The target is an acylphosphatase from Bdellovibrionales, possibly one domain of a longer protein, and the binder is a nanobody. The structures and the binding outcomes described here all come from computer prediction, not from experiment. Residues are numbered sequentially along each chain as shown, so nanobody numbers may differ from standard antibody schemes.

Target sequence: MSLVLRHYLISGRVQGVGYRAFSQEQAESLGLKGWVRNLNSGEVEILAEGSPFALQEFEKALKEGPASSQVDGLKFVDLSDPMELSGFEVIENGEEPWRKDSFV

Starting binder sequence: QVQLVETGGGLVQAGGSLRLSCAASGNISSILEMGWFRQAPGKQRELVAAIDRDGSADYADSVKGRFTISRDNTKGSVYLQMNSLKPEDTAVYYCAALVRISPDDLQTYWGRGTQVTVSS

Modelled complex:
């Protein structure tokens, strides 16, 4: 199967409610690689790489979120060229959405 | 609608091998991807391996090199060869299928599960 690299922006009441830890747990159980962070916009941002099967189950979990959250929107784009990431990490907050060609 | 039935679980000593089988029935032509999940007592269900129609496979890090997933498109079956088994592999193993139910919608179907117990 081809690995899919998918970039997510999640909106709603999703910061300060355990959403990043929840996302990490779900991604790890599904074998997804990548990271999650808060953005200054109030969104949660995720980069995830894995099988379409794993991503489908991940997105179902992301739309539900942890009990104290309210997900108002979830949008994503598929990126070209898998990155062969390792692990799934909560990383430092960001100011702007990540781009694959950005060097930080 | 897709139904999944697992077979091949059981008790095995550490270092041993088992082969799990899952037979799909119903609308098999709509299955995009099949796979195996497992759940040990007190832990959340985790993906073990997945395989698409072309035979490309993905594995959890904890089983890479030891487990092999394969698929028989003619029978609508998926298999998991489990070698070099460890006590940590003890779990209920569930077959799963990702199915296209409409042009825009996918749904996961689950089997009943089969117990694998690895003793030292």
């Amino acid at each position: 199967m081809s690995l899919v690299l998918r970039h997510y922006l999640i909106s709603g009441r999703v910061q300060g409610v355990g959403y990043r830890a929840f996302s990490q747990e779900q991604a790890e159980s599904l074998g997804l690689k990548g990271w999650v962070r808060n953005l200054n916009s109030g969104e949660v941002e995720i980069l995830a790489e894995g099988s379409p099967f794993a991503l489908q189950e991940f997105e179902k979990a992301l739309k539900e979120g942890p009990a104290s959250s309210q997900v108002d929107g979830l949008k994503f784009v598929d990126l070209s060229d898998p990155m062969e990431l390792s692990g799934f990490e909560v990383i430092e907050n960001g100011e702007e959405p990540w781009r694959k060609d950005s060097f930080v | 609608q897709v139904q999944l039935v697992e077979t091949g679980g059981g008790l095995v000593q550490a270092g041993g091998s088992l082969r799990l089988s899952c037979a799909a029935s119903g609308n098999i032509s709509s299955i995009l991807e099949m796979g195996w999940f497992r759940q040990a007592p007190g832990k959340q269900r985790e993906l073990v391996a997945a395989i698409d129609r072309d035979g490309s496979a993905d594995y959890a890090d904890s089983v890479k090199g030891r487990f092999t997933i394969s698929r028989d498109n003619t029978k609508g079956s998926v298999y998991l060869q489990m070698n070099s088994l460890k006590p940590e592999d003890t779990a209920v193993y569930y077959c799963a299928a990702l199915v296209r139910i409409s042009p825009d919608d996918l749904q996961t179907y689950w089997g009943r599960g089969t117990q694998v117990t690895v003793s030292s």

In its modelled pose, the starting design spans two helical patches of the target and the loops beside them. Its framework covers one patch: F37 and L47 pack against the target's L30, while Q44, E46 and L47 meet the target's S29. Its CDR3 covers the other, where L98 rests on P52, F53 and Q56, L106 makes a backbone hydrogen bond to Q56, and T108 hydrogen-bonds to E57. Between them, E33 in CDR1 packs on F53 and hydrogen-bonds to its backbone. CDR2 lies over M1, the first residue of the target chain: S56 hydrogen-bonds to the backbone of M1, and D58 packs against it. At the edge, the binder's D61 forms a salt bridge with the target's K33. This design is the first template, the running best against which each mutant is compared.

The first mutation is D58M, in CDR2. The mutant scores above the template and replaces it. Both side chains pack on the target's M1, so the partner stays the same while the chemistry changes. Aspartate is short and charged; methionine is longer and nonpolar, which probably suits contact with another methionine better.

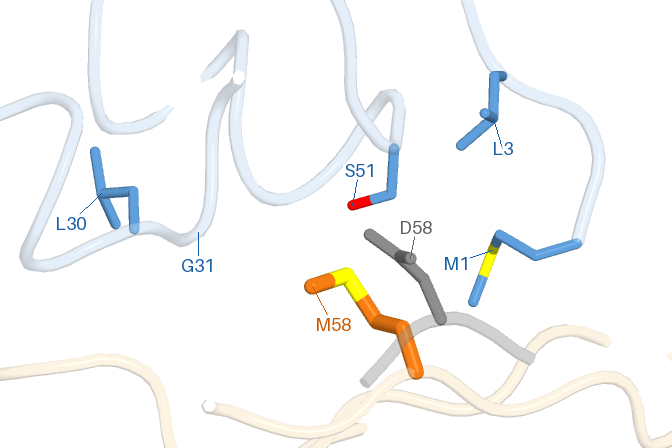
D58M in close-up, with the old side chain in gray, the new one in orange and target residues including M1, L30 and S51 in blue. The close-ups each come from a single predicted structure, whose polar contacts are dashed; the discussion ignores those that don't recur across predictions.

The next mutation, M58Y, changes the same position. The mutant scores level with the template, which therefore stays as it is. M58 packs on the target's M1, whereas Y58 makes only glancing contact with M1, L30 and G31. Tyrosine brings an aromatic ring and a polar hydroxyl, but reaching more residues lightly seems to be worth about as much here as meeting one more firmly.

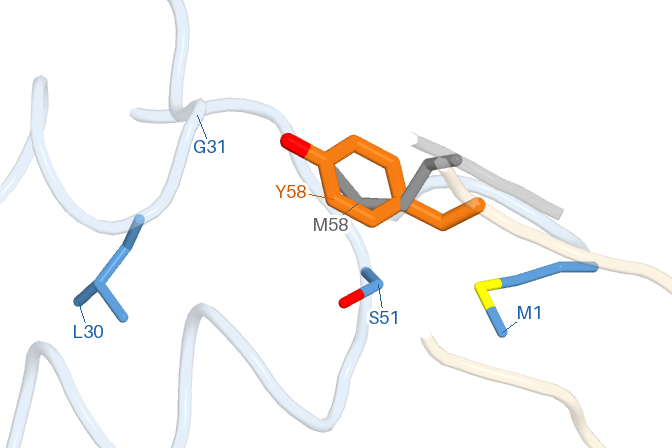
M58Y in close-up, near M1, L30, G31 and S51 of the target.

In CDR3, the mutation L98H replaces a nonpolar side chain with a polar aromatic one. The mutant is inferior by the score, and the template keeps L98. Both residues pack on the target's P52, F53 and Q56, so the list of partners does not explain the loss. One plausible reason is that histidine gives up some of leucine's nonpolar character beside F53 without gaining a hydrogen bond in return.

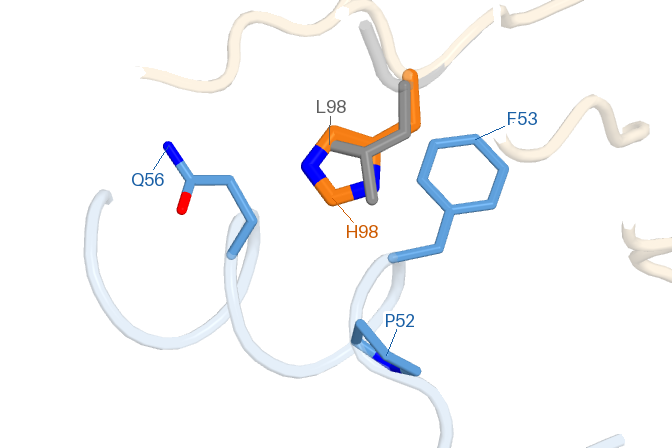
L98H in close-up, facing P52, F53 and Q56 of the target.

D52N, in CDR2, swaps an acid for its uncharged amide. It is predicted to impair binding severely, so the template is unchanged. D52 packs on the target's M1; with N52, the model no longer settles on a reliable pose, leaving no new contacts to interpret. The two side chains are nearly the same size, so the lost negative charge is the likeliest cause.

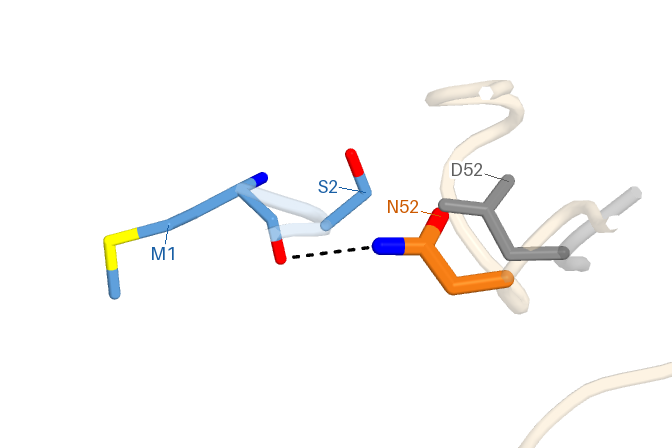
D52N in close-up, beside M1 and S2 of the target.

Another mutant carries L106F, Q107W and T108I together, all in CDR3. It scores below the template and is set aside. F106 keeps the backbone hydrogen bond to the target's Q56, and position 107 has no steady contact before or after. T108 packs on F53 and E57 and hydrogen-bonds to E57; I108 packs on both and on Q56, but cannot make that side-chain hydrogen bond. Elsewhere, the binder's A50 gains contact with F53. The lost hydrogen bond may contribute, but with the mutations made together none can be singled out.

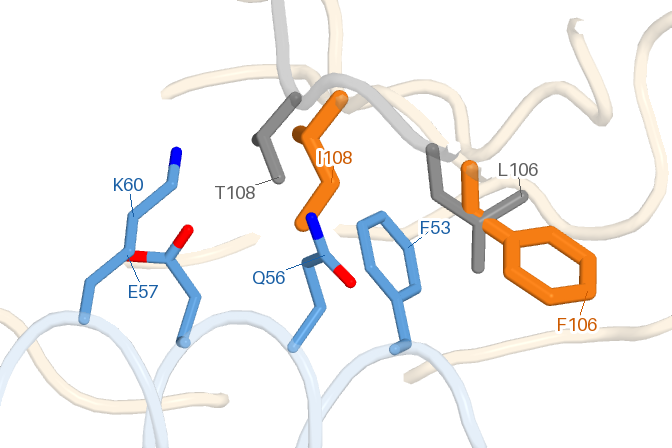
L106F and T108I in close-up, near F53, Q56, E57 and K60 of the target.

M58A returns to position 58 and trims the side chain to a methyl group. By the score this mutant is inferior to the template, which retains M58. A58 still touches the target's M1, but D52 of the binder loses its own contact there. Alanine is nonpolar like methionine but much smaller, so the likely cost is lost contact surface over M1.

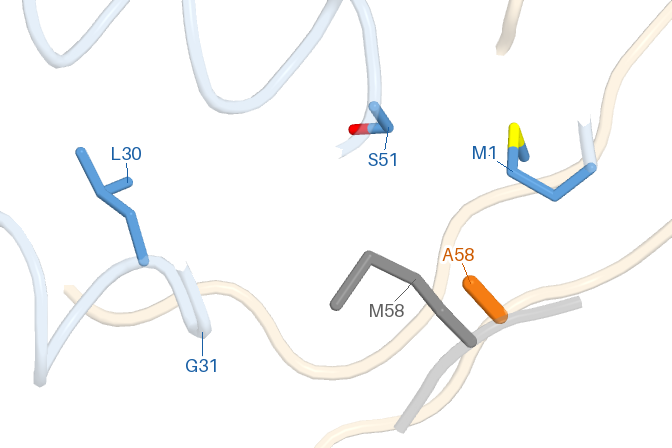
M58A in close-up, near M1, L30, G31 and S51 of the target.

The next mutant combines E33D in CDR1 with D54S and M58Y in CDR2. It scores above the template and becomes the new one. E33 packs on the target's M1, P52 and F53; the shorter D33 keeps the acid and its contacts with M1 and F53 but leaves P52. Position 54 has no steady contact either way, and Y58 again touches M1, L30 and G31 only lightly. Around them, A50 gains contact with M1 and W110 with E57, while D52 loses its contact with M1. Since M58Y alone leaves the score level, the gain probably needs E33D, D54S or the combination, though nothing here separates these.

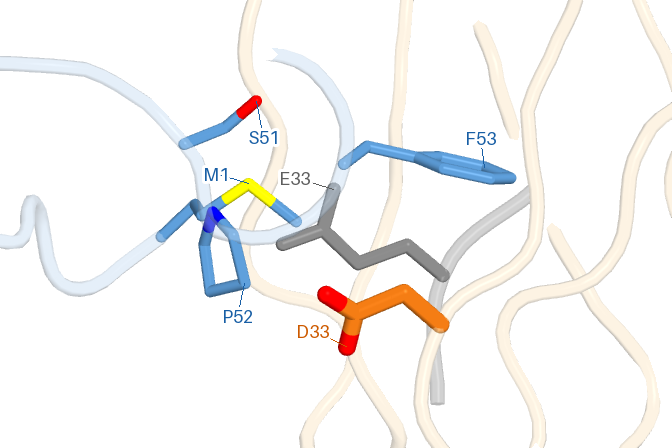
E33D in close-up, near M1, S51, P52 and F53 of the target.

From this template, one mutant joins D33I in CDR1, Y58A in CDR2 and D104P in CDR3. It scores far below the template, which stays. D33 packs on the target's M1 and F53, Y58 lightly touches M1, L30 and G31, and D104 has no steady contact. The mutant yields no pose that can be trusted, so its contacts cannot be compared. It loses an acid at 33 and an aromatic ring at 58, and gains a rigid proline at 104; any of these could matter, and the blame cannot be divided.

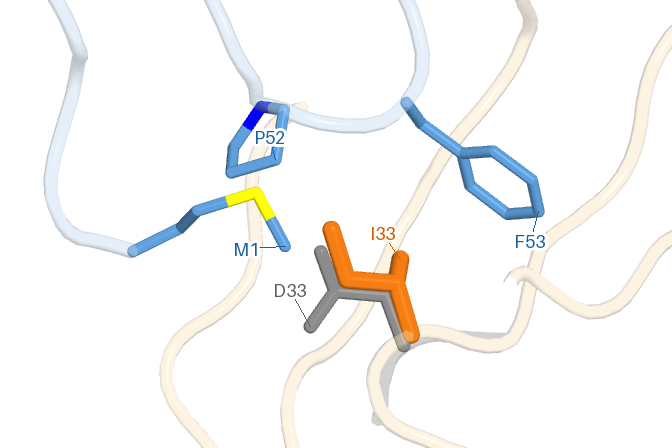
D33I laid onto the earlier design's pose, near M1, P52 and F53 of the target.

L98H now appears again, this time in a template that carries D33, S54 and Y58. The mutant is superior by the score and becomes the new template. L98 packs on the target's P52, F53 and Q56; H98 keeps F53 and Q56, gives up P52 and gains a hydrogen bond to E57. That bond, absent when the same mutation was made in the earlier template, is a reasonable explanation for the different result. The surroundings shift too. L47 gains contact with F53, A57 gains a backbone-to-backbone hydrogen bond with M1, and Y58 now packs on L3. In exchange, F37 loses E57, Q44 loses a hydrogen bond to Q26, and A96 loses F53.

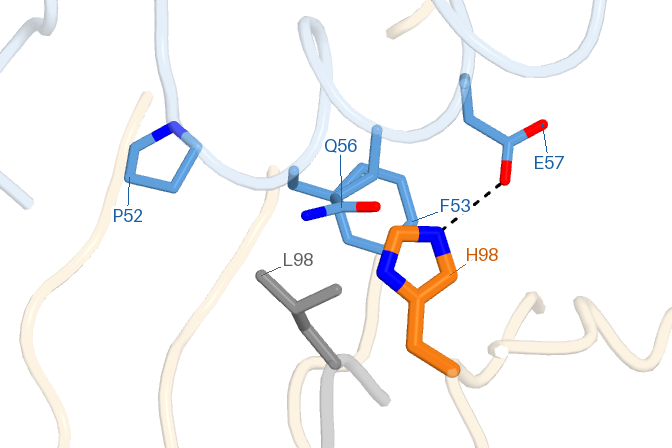
L98H in close-up, near P52, F53, Q56 and E57 of the target.

With H98 in place, Y58L replaces the CDR2 tyrosine with a nonpolar, non-aromatic side chain. It is predicted to impair binding by a wide margin, and the template keeps Y58. Y58 packs on the target's M1, L3 and S51; L58 keeps M1 and L3 but loses S51. The framework also slackens, with F37 leaving L30 and L47 leaving F53 and A54, although Q44, A96 and T108 each gain a contact. In this template, nonpolar character alone seems not to replace the broad aromatic ring.

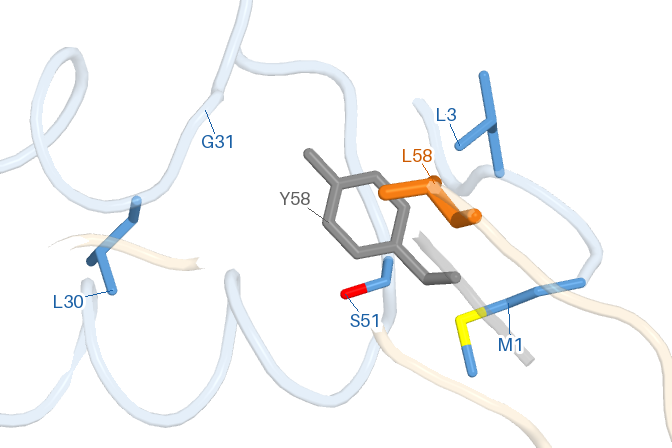
Y58L in close-up, near M1, L3, L30, G31 and S51 of the target.

A50M enlarges a small CDR2 residue. The mutant scores far below the template and is not carried forward. A50 packs on the target's M1 and F53, while the model gives M50 no dependable position. Methionine is nonpolar like alanine but considerably bulkier, so the likely problem is size: there may be little spare room between the binder and these two residues.

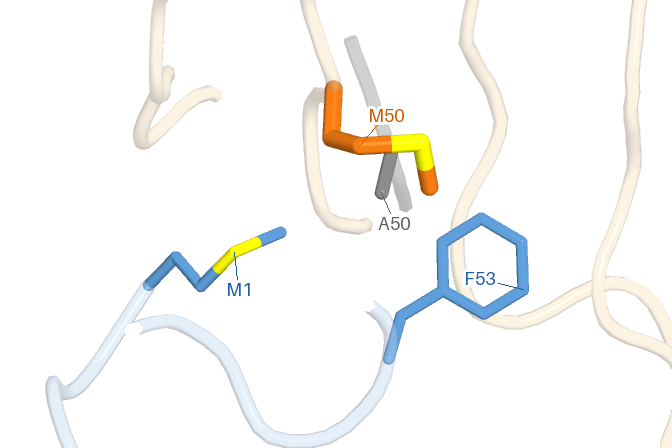
A50M in close-up, near M1 and F53 of the target.

Q107D places an acid in CDR3. The mutant's score matches the template's, and the template stays. Q107 only grazes the target's K60, whereas D107 forms a salt bridge with it. Opposite charges attract, yet the new bridge brings no predicted gain. Perhaps it offers little because the contact lies between side chains that remain largely exposed to water, though the modelled contacts do not settle this.

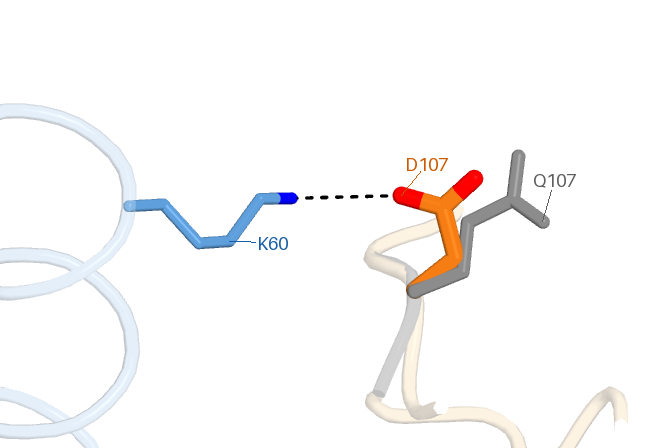
Q107D in close-up, beside K60 of the target.

Y58K puts a long, positively charged side chain at position 58. It is far inferior to the template by the score, so Y58 remains. The tyrosine's packing on the target's M1, L3 and S51 has no reliable counterpart in the mutant, whose pose is uncertain. Lysine offers length but neither an aromatic ring nor a neutral surface, a likely poor match for M1 and L3.

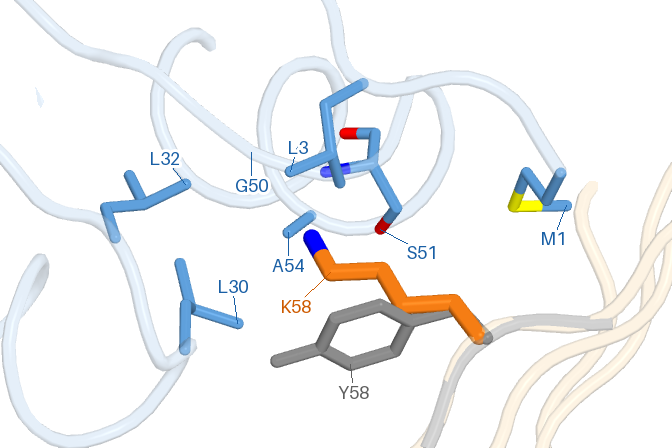
Y58K laid onto the earlier design's pose, near target residues including M1, L3, L30 and S51.

D33P, in CDR1, replaces an acid with a rigid, uncharged residue. The mutant is predicted to bind far less well, and the template keeps D33. D33 packs on the target's M1 and F53; P33 reaches only F53. The mutation removes the negative charge and also restricts the backbone, so either the lost contact with M1 or a disturbed loop could be responsible.

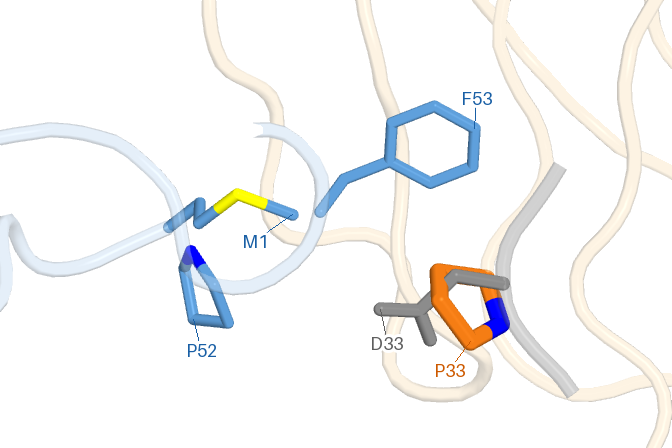
D33P in close-up, near M1, P52 and F53 of the target.

A50Y, I51W and S56Y come together in one mutant, filling CDR2 with large aromatic side chains. It scores far below the template and is dropped. A50 packs on the target's M1 and F53, I51 brushes M1, and S56 hydrogen-bonds to the backbone of M1. None of the replacements has a trustworthy placement. Crowding is the likely reason, but the result does not show which of the mutations does the harm.

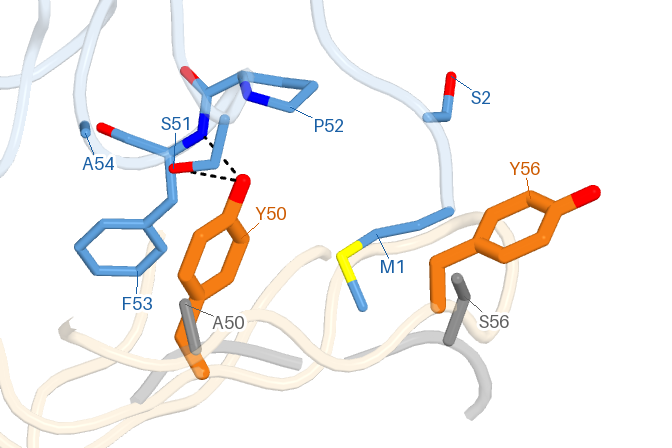
A50Y and S56Y in close-up, near target residues including M1, S51, F53 and A54.

Y58F removes only the hydroxyl from the tyrosine. The mutant and the template are about equal by the score, and the template is retained. Y58 and F58 both pack on the target's M1, L3 and S51. The ring therefore appears to do most of the work at this position, with the hydroxyl adding little.

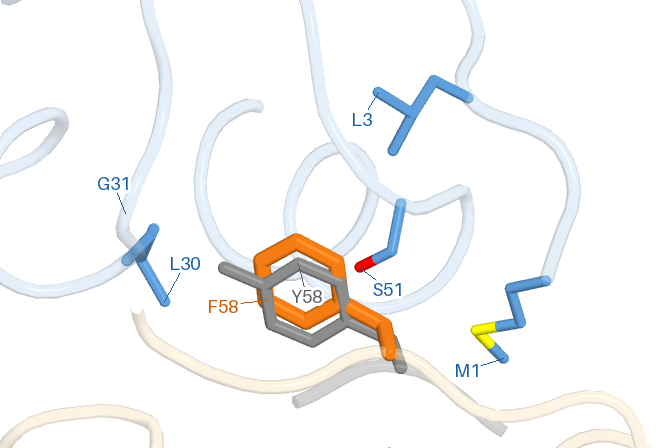
Y58F in close-up, near M1, L3, L30, G31 and S51 of the target.

S56I, also in CDR2, exchanges a small polar residue for a branched nonpolar one. Its score falls far below the template's, which keeps S56. The serine side chain hydrogen-bonds to the backbone of the target's M1; I56 packs on M1 but cannot form that bond. A50 also loses its contact with M1, and A57 its backbone-to-backbone hydrogen bond there. Added nonpolar contact seems a poor trade for the lost polar one.

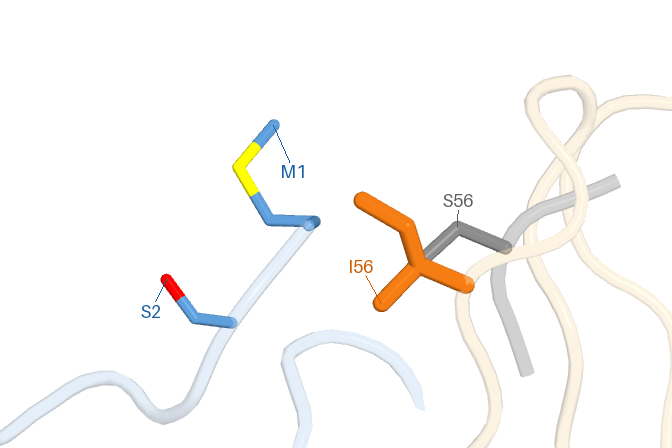
S56I in close-up, beside M1 and S2 of the target.

D52G strips the side chain from position 52. The mutant is far inferior by the score, and the template retains D52. Residue 52 only skims the target's M1 before and after, so direct contact does not explain the size of the drop. The whole pose shifts, however. Like D52N, this mutation removes the negative charge, which may help hold the arrangement in place; glycine's added flexibility could also contribute.

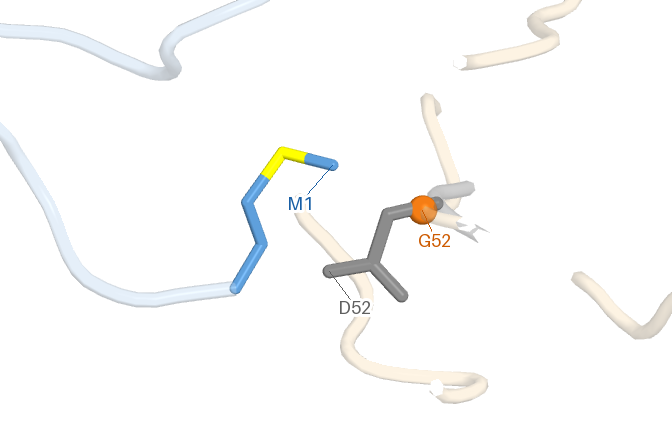
D52G in close-up, beside M1 of the target.

Y58E sets an acid at position 58. It is predicted to impair binding strongly, leaving the template as it stands. Y58 packs on the target's M1, L3 and S51; E58 packs on M1 and S51 and gains a hydrogen bond to S51, but loses L3. The new bond evidently does not compensate, probably because a charged side chain replaces the ring beside nonpolar residues.

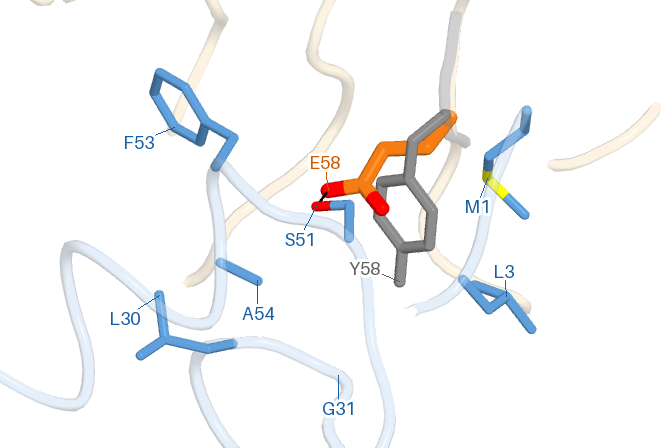
Y58E in close-up, near target residues including M1, L3, L30 and S51.

The best design is therefore the template carrying D33, S54, Y58 and H98, and it scores far above the starting design.

Final binder sequence: QVQLVETGGGLVQAGGSLRLSCAASGNISSILDMGWFRQAPGKQRELVAAIDRSGSAYYADSVKGRFTISRDNTKGSVYLQMNSLKPEDTAVYYCAAHVRISPDDLQTYWGRGTQVTVSS

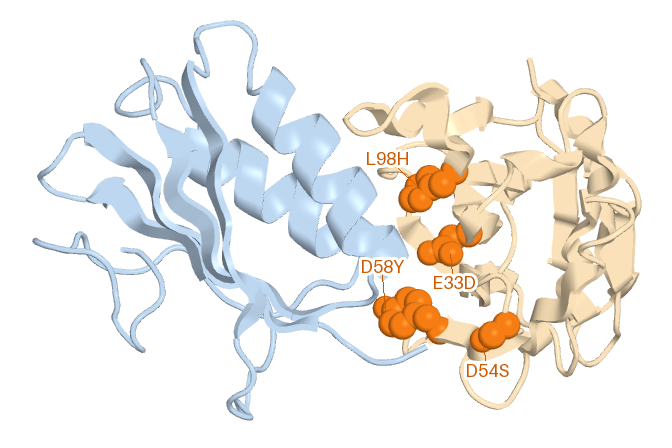
The whole final complex, with the target in pale blue, the binder in pale orange and the side chains that differ from the start as orange spheres.

Taken together, the predictions favor a binder that closes neatly over the target's M1 while gripping its two helical patches. At position 58, they favor a broad aromatic side chain over M1, L3 and S51: tyrosine and phenylalanine score alike, while leucine, lysine and glutamate fall far behind in the same template. Methionine matches tyrosine in the earlier template, so the preference for a ring is clearest once the rest of the interface is in place. Nearby, small residues look best. Serine at 56 supplies a hydrogen bond to the backbone of M1, and alanine at 50 fits against M1 and F53; the larger replacements at these positions all do badly, though some were made together.

An acid at 52 appears important even though it touches M1 only lightly, since both uncharged replacements score far lower. An acid at 33 is also favored. Proline there is costly by itself, isoleucine fails only in company with other mutations, and the advantage of aspartate over glutamate is not isolated.

On the helix bearing F53, Q56 and E57, histidine at 98 is favored when it can hydrogen-bond to E57, but not in the earlier template, where it makes no such bond. Threonine at 108 offers polar contacts to E57 and K60, and its replacement by isoleucine was tested only alongside other changes. A salt bridge from 107 to K60 is tolerated but brings no predicted benefit. On the other patch, the final model keeps F37 and L47 packed on L30, with Q44, E46 and L47 around S29 and D61 paired with K33; these positions were never mutated, so their importance is inferred from contacts alone.

What to avoid, by these predictions, is bulk at 50, loss of the hydrogen bond at 56, loss of the acid at 52, and charge at 58. The broader lesson is that a new contact is not automatically a gain, and that the same mutation can fare differently once its neighbors change.